The target was single-stranded DNA-binding protein: MPSLNRVQLIGRLGRAPERRFTPSGKPYAIFSLAVDRRWRSPQGELRQTTDWFTIEAYGRLGEICEQYLSKGRLVYIEGRLRVYTVEGEGQRRRVVRIVARDMQMLDRPPEEEPAELAEEEEPLEETPPPEDAAETA

The starting antibody Fv, its heavy (H:) and light (L:) chains each numbered sequentially: VH: QLQLQESGPGLVKPSETLTLTCTVSGGSITSRPNLWVWIRQPPGKGLEWIGHILSNGNPKYNPSLKSRVTVSVDTSKNQFSLKLNSVAATDTALYYCARLENSWSKSAIDIWGQGTLVTVSS VL: QSALTQPASVSGSPGQSITISCTGTSSDVRNLYYVSWYQQHPGKAPELMIYKVNKRPSGVSDRFSGSKSGNTASLTISGLQAEDEADYYCSSSARRGDRVFGGGTKLTVL

In silico complex, binder last:
């Protein structure tokens, strides 16, 4: 059966990547990416919002992200969507993560003062993704 | 052949500020993937993580000490430092600086300074 | 105090094998994927003996081995020798990125 699951983003980190662990203990790097979106309303007004995406990176890529990325860095992320369900207090909700396959740093490394992020960072979901080693590259 | 050496006063009065410096030799403080760590050990007691810092100045602290502690790095001198405010007798300890190799294959402290005893006494 | 619990002391005779346990006691210290073990002789700085559960740095005797099961890690010293008498600490990352040390175990060689 044909299928496609591919995401490409350019944005800035809300904060330095955090190392977290799957239920089996495998490490991954997690961070949020702020992606600006601009459009013109039907009335001609210029509008802007920031979309926040949660990125997971495993293996060597995760290690590179943790070592070299920091708040405000501009990066290209390519990967796939991962969707899982979180249950709490009788309520179910879906959590969307992007599992990175590639990361490219697009700005120069900061010297003394890194780029400041103007938008408020969204909190990261605390519940880890379900264990699935076959889907992690 | 990376080496670490603590320096600072051996005696500090209560309510004053303790400042220690760790000098890194045989390697660069900016090399990756290193965390530069402060650990202390009260006499006859166990090891306590105080905090650590990346070479870009991104620190993390033990929550029990966070209100009083600052860790900083000076890349031009190849040094990192500990500042602990408002010391009390319970801060008397042997203080270590250390290197944590933060690679995902290791993530462990493999290089320790020799330690420096700091006594808080009036 | 510590989220990693170790026995206060263990003892053994020369030639025996002994095991020191390290148990995560809070939700912040789970699975112990990066547990490391440190040996400290009196008056000396700690020395890394085991990292990442069961890996031995260069220069550490193969009498030292590590393992884990669930939220408990173990350091095993086989062929116990007098020079093994020391304090032993486990350490791991907590969920929020904090570093945690166990309370330490005094090993006595009888």
């Amino acid at each position: 059966m044909p299928s496609l699951n591919r995401v490409q983003l350019i944005g800035r980190l809300g904060r330095a990547p955090e190392r977290r662990f799957t239920p089996s203990g495998k490490p991954y790097a997690i961070f949020s990416l702020a992606v600006d979106r601009r459009w013109r309303s039907p009335q001609g007004e210029l509008r802007q919002t920031t979309d926040w995406f949660t990125i997971e990176a495993y293996g060597r890529l995760g290690e590179i992200c943790e070592q070299y990325l920091s708040k405000g860095r501009l990066v290209y992320i390519e990967g796939r969507l991962r969707v899982y369900t979180v249950e709490g207090e009788g309520q179910r909700r879906r959590v969307v993560r992007i599992v990175a396959r590639d990361m490219q740093m697009l700005d120069r490394p900061p010297e003394e003062e890194p780029a400041e992020l103007a938008e408020e960072e969204e909190p990261l979901e605390e519940t880890p993704p379900p264990e699935d080693a076959a889907e992690t590259a | 052949q990376l080496q670490l050496q603590e320096s600072g006063p051996g005696l500090v009065k209560p309510s004053e500020t303790l400042t220690l410096t760790c000098t890194v030799s045989g390697g660069s403080i900016t090399s990756r993937p290193n965390l530069w760590v402060w650990i202390r050990q009260p006499p006859g007691k166990g090891l306590e993580w105080i905090g650590h810092i990346l070479s870009n100045g991104n620190p993390k602290y033990n929550p029990s000490l966070k209100s009083r502690v600052t860790v900083s790095v000076d890349t031009s001198k190849n040094q990192f430092s500990l500042k602990l405010n408002s010391v009390a007798a319970t801060d008397t300890a042997l203080y270590y600086c250390a290197r944590l190799e933060n690679s995902w294959s290791k993530s462990a402290i493999d290089i320790w300074g020799q330690g420096t005893l700091v006594t808080v006494s009036s | 105090q510590s989220a990693l619990t170790q026995p206060a002391s263990v003892s053994g005779s020369p030639g025996q094998s002994i095991t020191i346990s390290c148990t995560g006691t809070s939700s912040d210290v789970r699975n112990l994927y990066y547990v490391s073990w440190y040996q400290q002789h009196p008056g000396k700085a700690p020395e890394l003996m085991i990292y990442k559960v069961n890996k031995r740095p260069s220069g550490v005797s193969d009498r030292f081995s590590g393992s884990k099961s669930g939220n408990t890690a173990s350091l095993t010293i086989s062929g116990l020798q007098a020079e093994d008498e020391a304090d032993y600490y486990c350490s791991s990352s907590a969920r929020r990125g904090d570093r945690v040390f166990g309370g330490g175990t005094k090993l006595t060689v009888l």

Every structure and binding outcome here was computed, and none was measured.

Trial 1, H:Leu100Glu + H:Ser107Asp in CDR-H3, came out far behind the starting design in the prediction. H:Ser107 had hydrogen-bonded to target Arg19, while H:Leu100 had no stable contact. An acid near arginine might seem attractive, but the variant could not be placed reliably on the target, and neither change was tested alone.

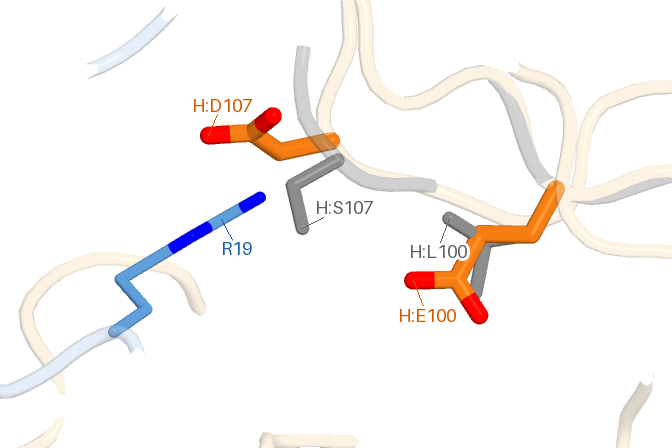
H:Leu100Glu + H:Ser107Asp overlaid on the earlier pose near target Arg19, with old side chains gray, new ones orange and target residues blue. Only one of the repeated predictions is pictured each time, with dashes for its possible hydrogen bonds; the discussion ignores those that don't recur across predictions.

Trial 2, H:Trp104Leu, was expected to give a much weaker binder. This CDR-H3 tryptophan had nestled against target Arg19, Pro27, Tyr28, Ala29, Gly59, Gly62, Glu63 and Glu66, hydrogen-bonding to Glu66 and, through its backbone, to Glu63. With leucine, no convincing complex emerged. The smaller side chain probably could not cover that surface, and it lacks the indole's hydrogen-bond donor.

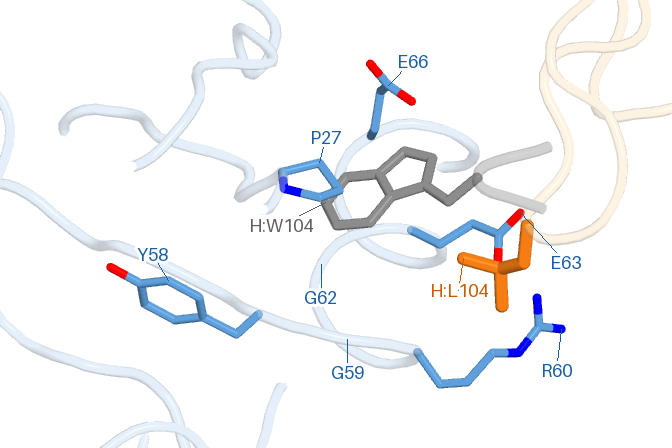
H:Trp104Leu overlaid on the earlier pose, among target residues including Pro27, Gly59, Glu63 and Glu66.

In trial 3, H:Thr30Ser + H:Ile109Phe fell far behind in the prediction. Neither original residue, in CDR-H1 and CDR-H3 respectively, had touched the target consistently, so direct contacts did not explain why the variant's placement became uncertain.

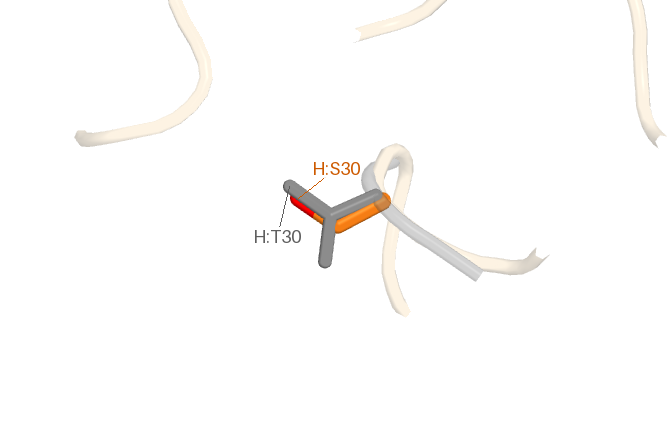
H:Thr30Ser overlaid on the earlier pose, with no target residue close enough to draw.

Trial 4, L:Arg30Val in CDR-L1, came out ahead in the prediction and became the current lead. Neither arginine nor valine held a lasting contact with the target, leaving the gain unexplained.

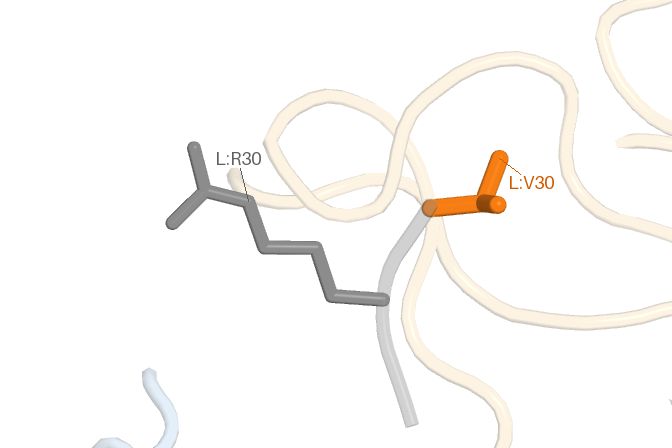
L:Arg30Val, with the old binder overlaid on the new pose and no target residue nearby.

With L:Tyr33Asp, trial 5 was expected to bind far more weakly than the current lead. The CDR-L1 tyrosine had rested against target Phe21, Gly25 and Pro27, and the aspartate variant had no dependable binding arrangement. Losing a broad aromatic ring beside this largely nonpolar patch was a plausible cause.

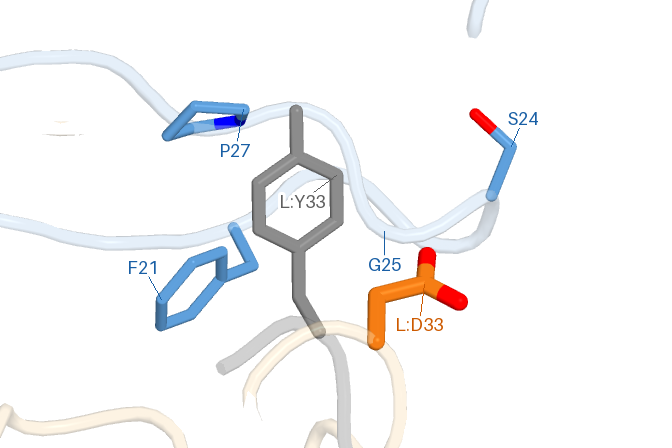
L:Tyr33Asp beside target Phe21, Ser24, Gly25 and Pro27.

Trial 6 introduced L:Ser93Tyr in CDR-L3, and a stronger binder was predicted. Where serine had made no regular contact, tyrosine hydrogen-bonded to target Arg19 and packed against both Arg19 and Phe21. Its longer reach apparently brought a ring and a hydroxyl to a surface that could use both. The change joined L:Arg30Val in the current lead.

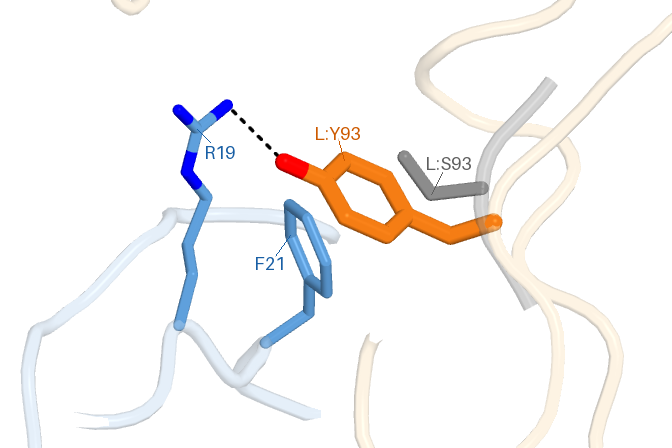
L:Ser93Tyr with target Arg19 and Phe21.

Trial 7, H:Leu54Thr + H:Ser107Leu, moved ahead in the prediction. H:Leu107 traded serine's hydrogen bond to target Arg19 for packing against Arg19 and Phe21, while position H:54 in CDR-H2 had no persistent contact before or after. Elsewhere, H:Asn58 met target Ala16, L:Asn31 met Gly25, and L:Arg95 formed a backbone-to-backbone hydrogen bond with Phe21. Target Arg19 lost its bond to the H:Asn102 backbone and its packing with L:Tyr93, but also its closeness to the like-charged L:Arg99.

Leucine may have suited the phenyl ring and arginine's hydrocarbon stem, though the credit could not be divided between the changes. Both were carried into the current lead.

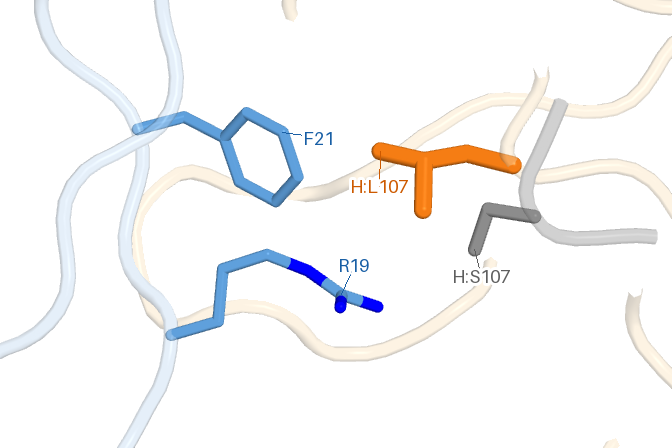
H:Ser107Leu with target Arg19 and Phe21.

Trial 8 paired H:Pro33Lys + H:Ser103Pro and came out behind in the prediction. In CDR-H1, proline's packing against target Gln67 gave way to lysine's glancing contact with Glu63 and Gln67. In CDR-H3, serine had grazed target Glu63, whereas proline grazed Arg19 and Glu66. Its neighbors lost more: H:Asn102 its hydrogen bonds to Arg19 and Glu66, and H:Trp104 its contact with Gly59. These losses seemed to outweigh new contacts from H:Thr54, H:Asn56 and L:Tyr34.

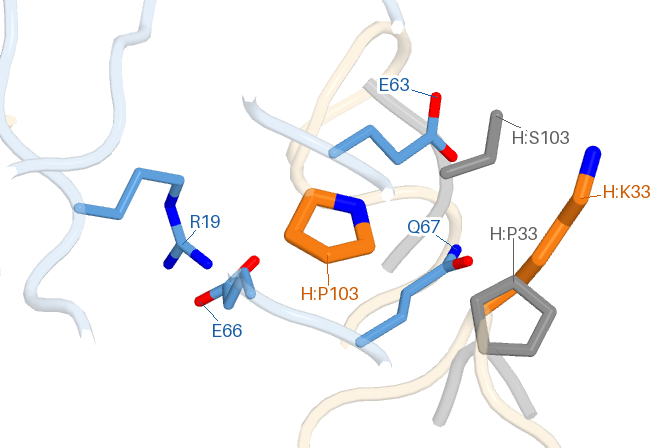
H:Pro33Lys + H:Ser103Pro with target Arg19, Glu63, Glu66 and Gln67.

H:Asn56Thr, in trial 9, finished about level with the current lead in the prediction and was not kept. The CDR-H2 asparagine had only brushed target Leu69 and Ser70, and threonine made no consistent contact, suggesting that those touches mattered little.

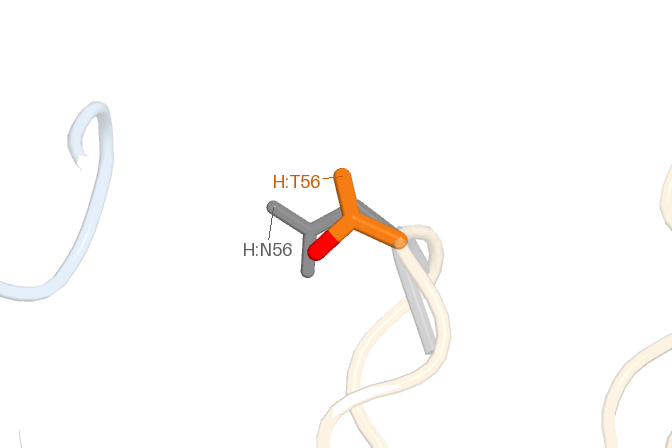
H:Asn56Thr, with the old binder overlaid on the new pose and no target residue in drawing range.

Trial 10, L:Tyr33Asn + L:Arg96Lys, was expected to be a far weaker binder. L:Tyr33 had lain against target Gly25, and L:Arg96 in CDR-L3 had formed salt bridges with target Glu18 and Glu126. The variant could not be positioned with confidence. Since lysine preserved the charge, and trial 5 had also removed this ring, the tyrosine's loss was a reasonable but unproven suspect.

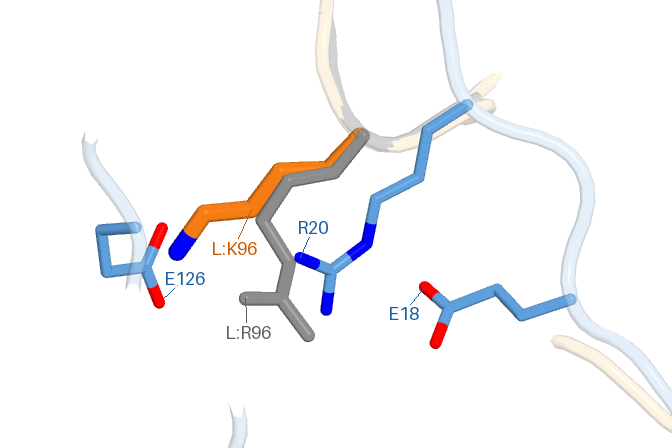
L:Arg96Lys overlaid on the earlier pose near target Glu18, Arg20 and Glu126.

Trial 11 tested H:Pro33Lys alone, and predicted binding was essentially unchanged. Packing against target Gln67 dwindled to a light touch, while H:Asn102 gained a backbone hydrogen bond to the same residue, perhaps compensating. The current lead kept its proline.

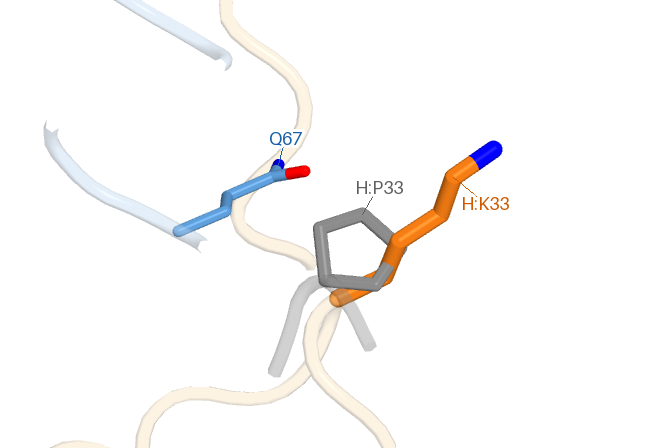
H:Pro33Lys next to target Gln67.

In trial 12, H:Asn56Thr + H:Ser103Pro landed far behind in the prediction. The original residues had only skimmed the target, H:Asn56 at Leu69 and Ser70 and H:Ser103 at Glu63, yet no trustworthy pose emerged. Because H:Asn56Thr alone had been neutral, suspicion fell on the proline.

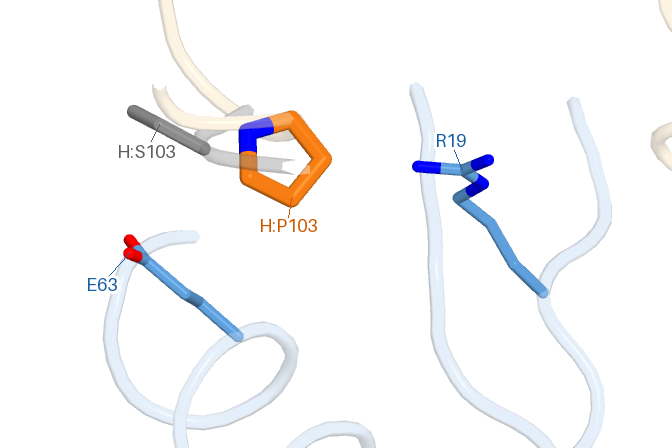
H:Ser103Pro with target Arg19 and Glu63.

A much weaker binder was expected from trial 13, L:Tyr33Arg. Arginine kept the contact with target Gly25 and added Lys26, while H:Arg32 lost its packing against target Tyr68. Bringing positive charges together may have hurt, but the missing aromatic ring was the feature shared by all the replacements here.

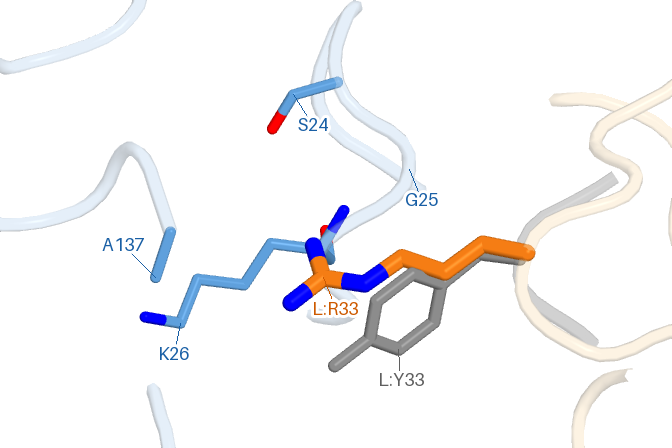
L:Tyr33Arg with target Ser24, Gly25, Lys26 and Ala137.

Trial 14 isolated H:Ser103Pro, which came out far behind in the prediction. As in trial 8, a faint contact with target Glu63 shifted to Arg19 and Glu66, H:Asn102 lost its hydrogen bonds to that pair, and H:Trp104 left Gly59. New CDR-H2 contacts with target Glu66 and Gln67 did not make up the difference. Proline restricts the backbone and removes its amide hydrogen, so it probably disturbed the loop presenting those neighbors. Why trial 8 suffered less was unclear.

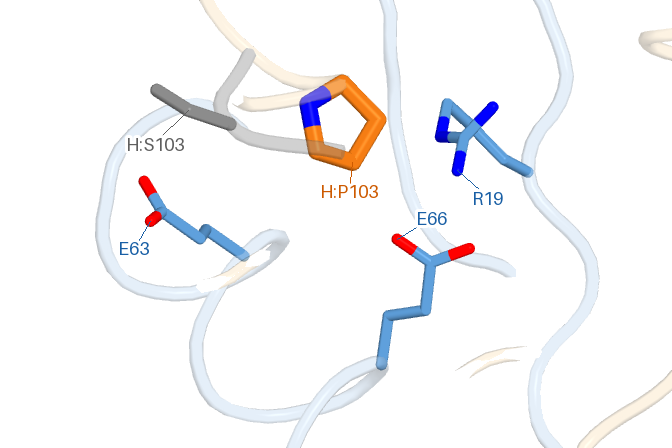
H:Ser103Pro with target Arg19, Glu63 and Glu66.

Trial 15, L:Arg96Tyr, was expected to be a weaker binder than the current lead. Tyrosine packed against target Arg20 and Glu126 and hydrogen-bonded to the Glu126 backbone, but gave up the salt bridges to Glu18 and Glu126. Target Arg19 also lost its packing with H:Trp104 and its hydrogen bond with L:Tyr93. A positive charge here seemed worth keeping despite the nearby Arg20.

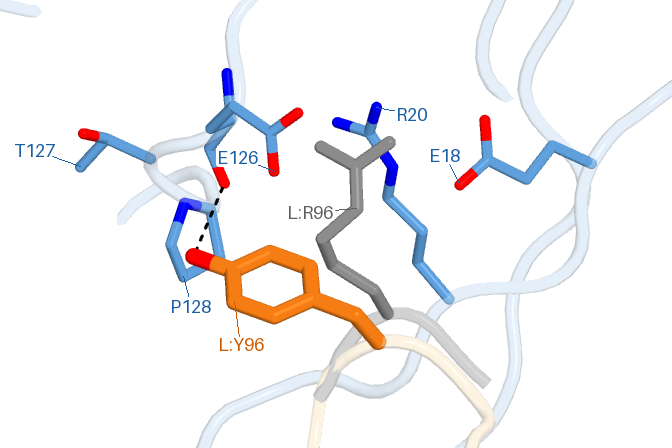
L:Arg96Tyr with target Glu18, Arg20, Glu126, Thr127 and Pro128.

The best design overall came from trial 7, carried H:Leu54Thr + H:Ser107Leu + L:Arg30Val + L:Ser93Tyr, and finished far ahead of the start in the prediction, with a moderately confident interface: VH: QLQLQESGPGLVKPSETLTLTCTVSGGSITSRPNLWVWIRQPPGKGLEWIGHITSNGNPKYNPSLKSRVTVSVDTSKNQFSLKLNSVAATDTALYYCARLENSWSKLAIDIWGQGTLVTVSS VL: QSALTQPASVSGSPGQSITISCTGTSSDVVNLYYVSWYQQHPGKAPELMIYKVNKRPSGVSDRFSGSKSGNTASLTISGLQAEDEADYYCSSYARRGDRVFGGGTKLTVL

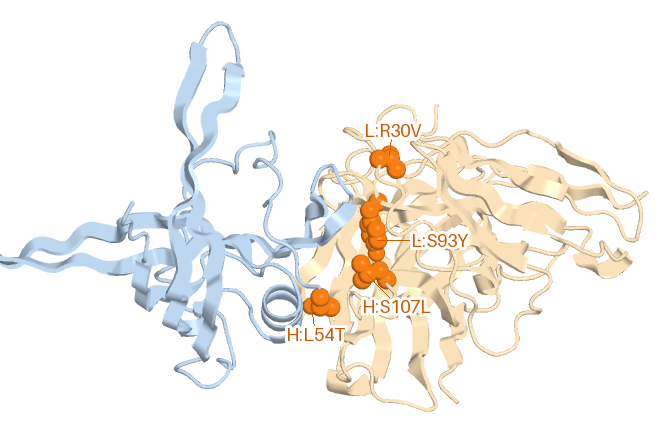
The whole final complex, with the target pale blue, the binder pale orange and side chains that differ from the start as orange spheres.

Against this target, the predictions favored a large aromatic anchor, H:Trp104, spanning target Arg19, Pro27, Tyr28 and the helix bearing Glu63 and Glu66. Polar H:Asn102 supported it with hydrogen bonds to Arg19 and Glu66. Around target Arg19 and Phe21, they favored side chains large enough to pack: tyrosine at L:93, alongside the existing L:Tyr34, and possibly leucine at H:107, which was only tested together with H:Leu54Thr. They also preferred tyrosine at L:33 beside target Gly25, arginine at L:96 near target Glu18 and Glu126, and, for no visible reason, valine at L:30. H:Lys60 paired with target Glu18 and H:Arg32 engaged Gln67 and Tyr68, though neither was varied.

The changes to avoid, according to the predictions, were shrinking H:Trp104, putting proline at H:103, swapping L:Tyr33 for a charged residue and removing the charge at L:96. Paired changes warranted caution too: acids at H:100 and H:107, H:Thr30Ser + H:Ile109Phe, and L:Tyr33Asn + L:Arg96Lys.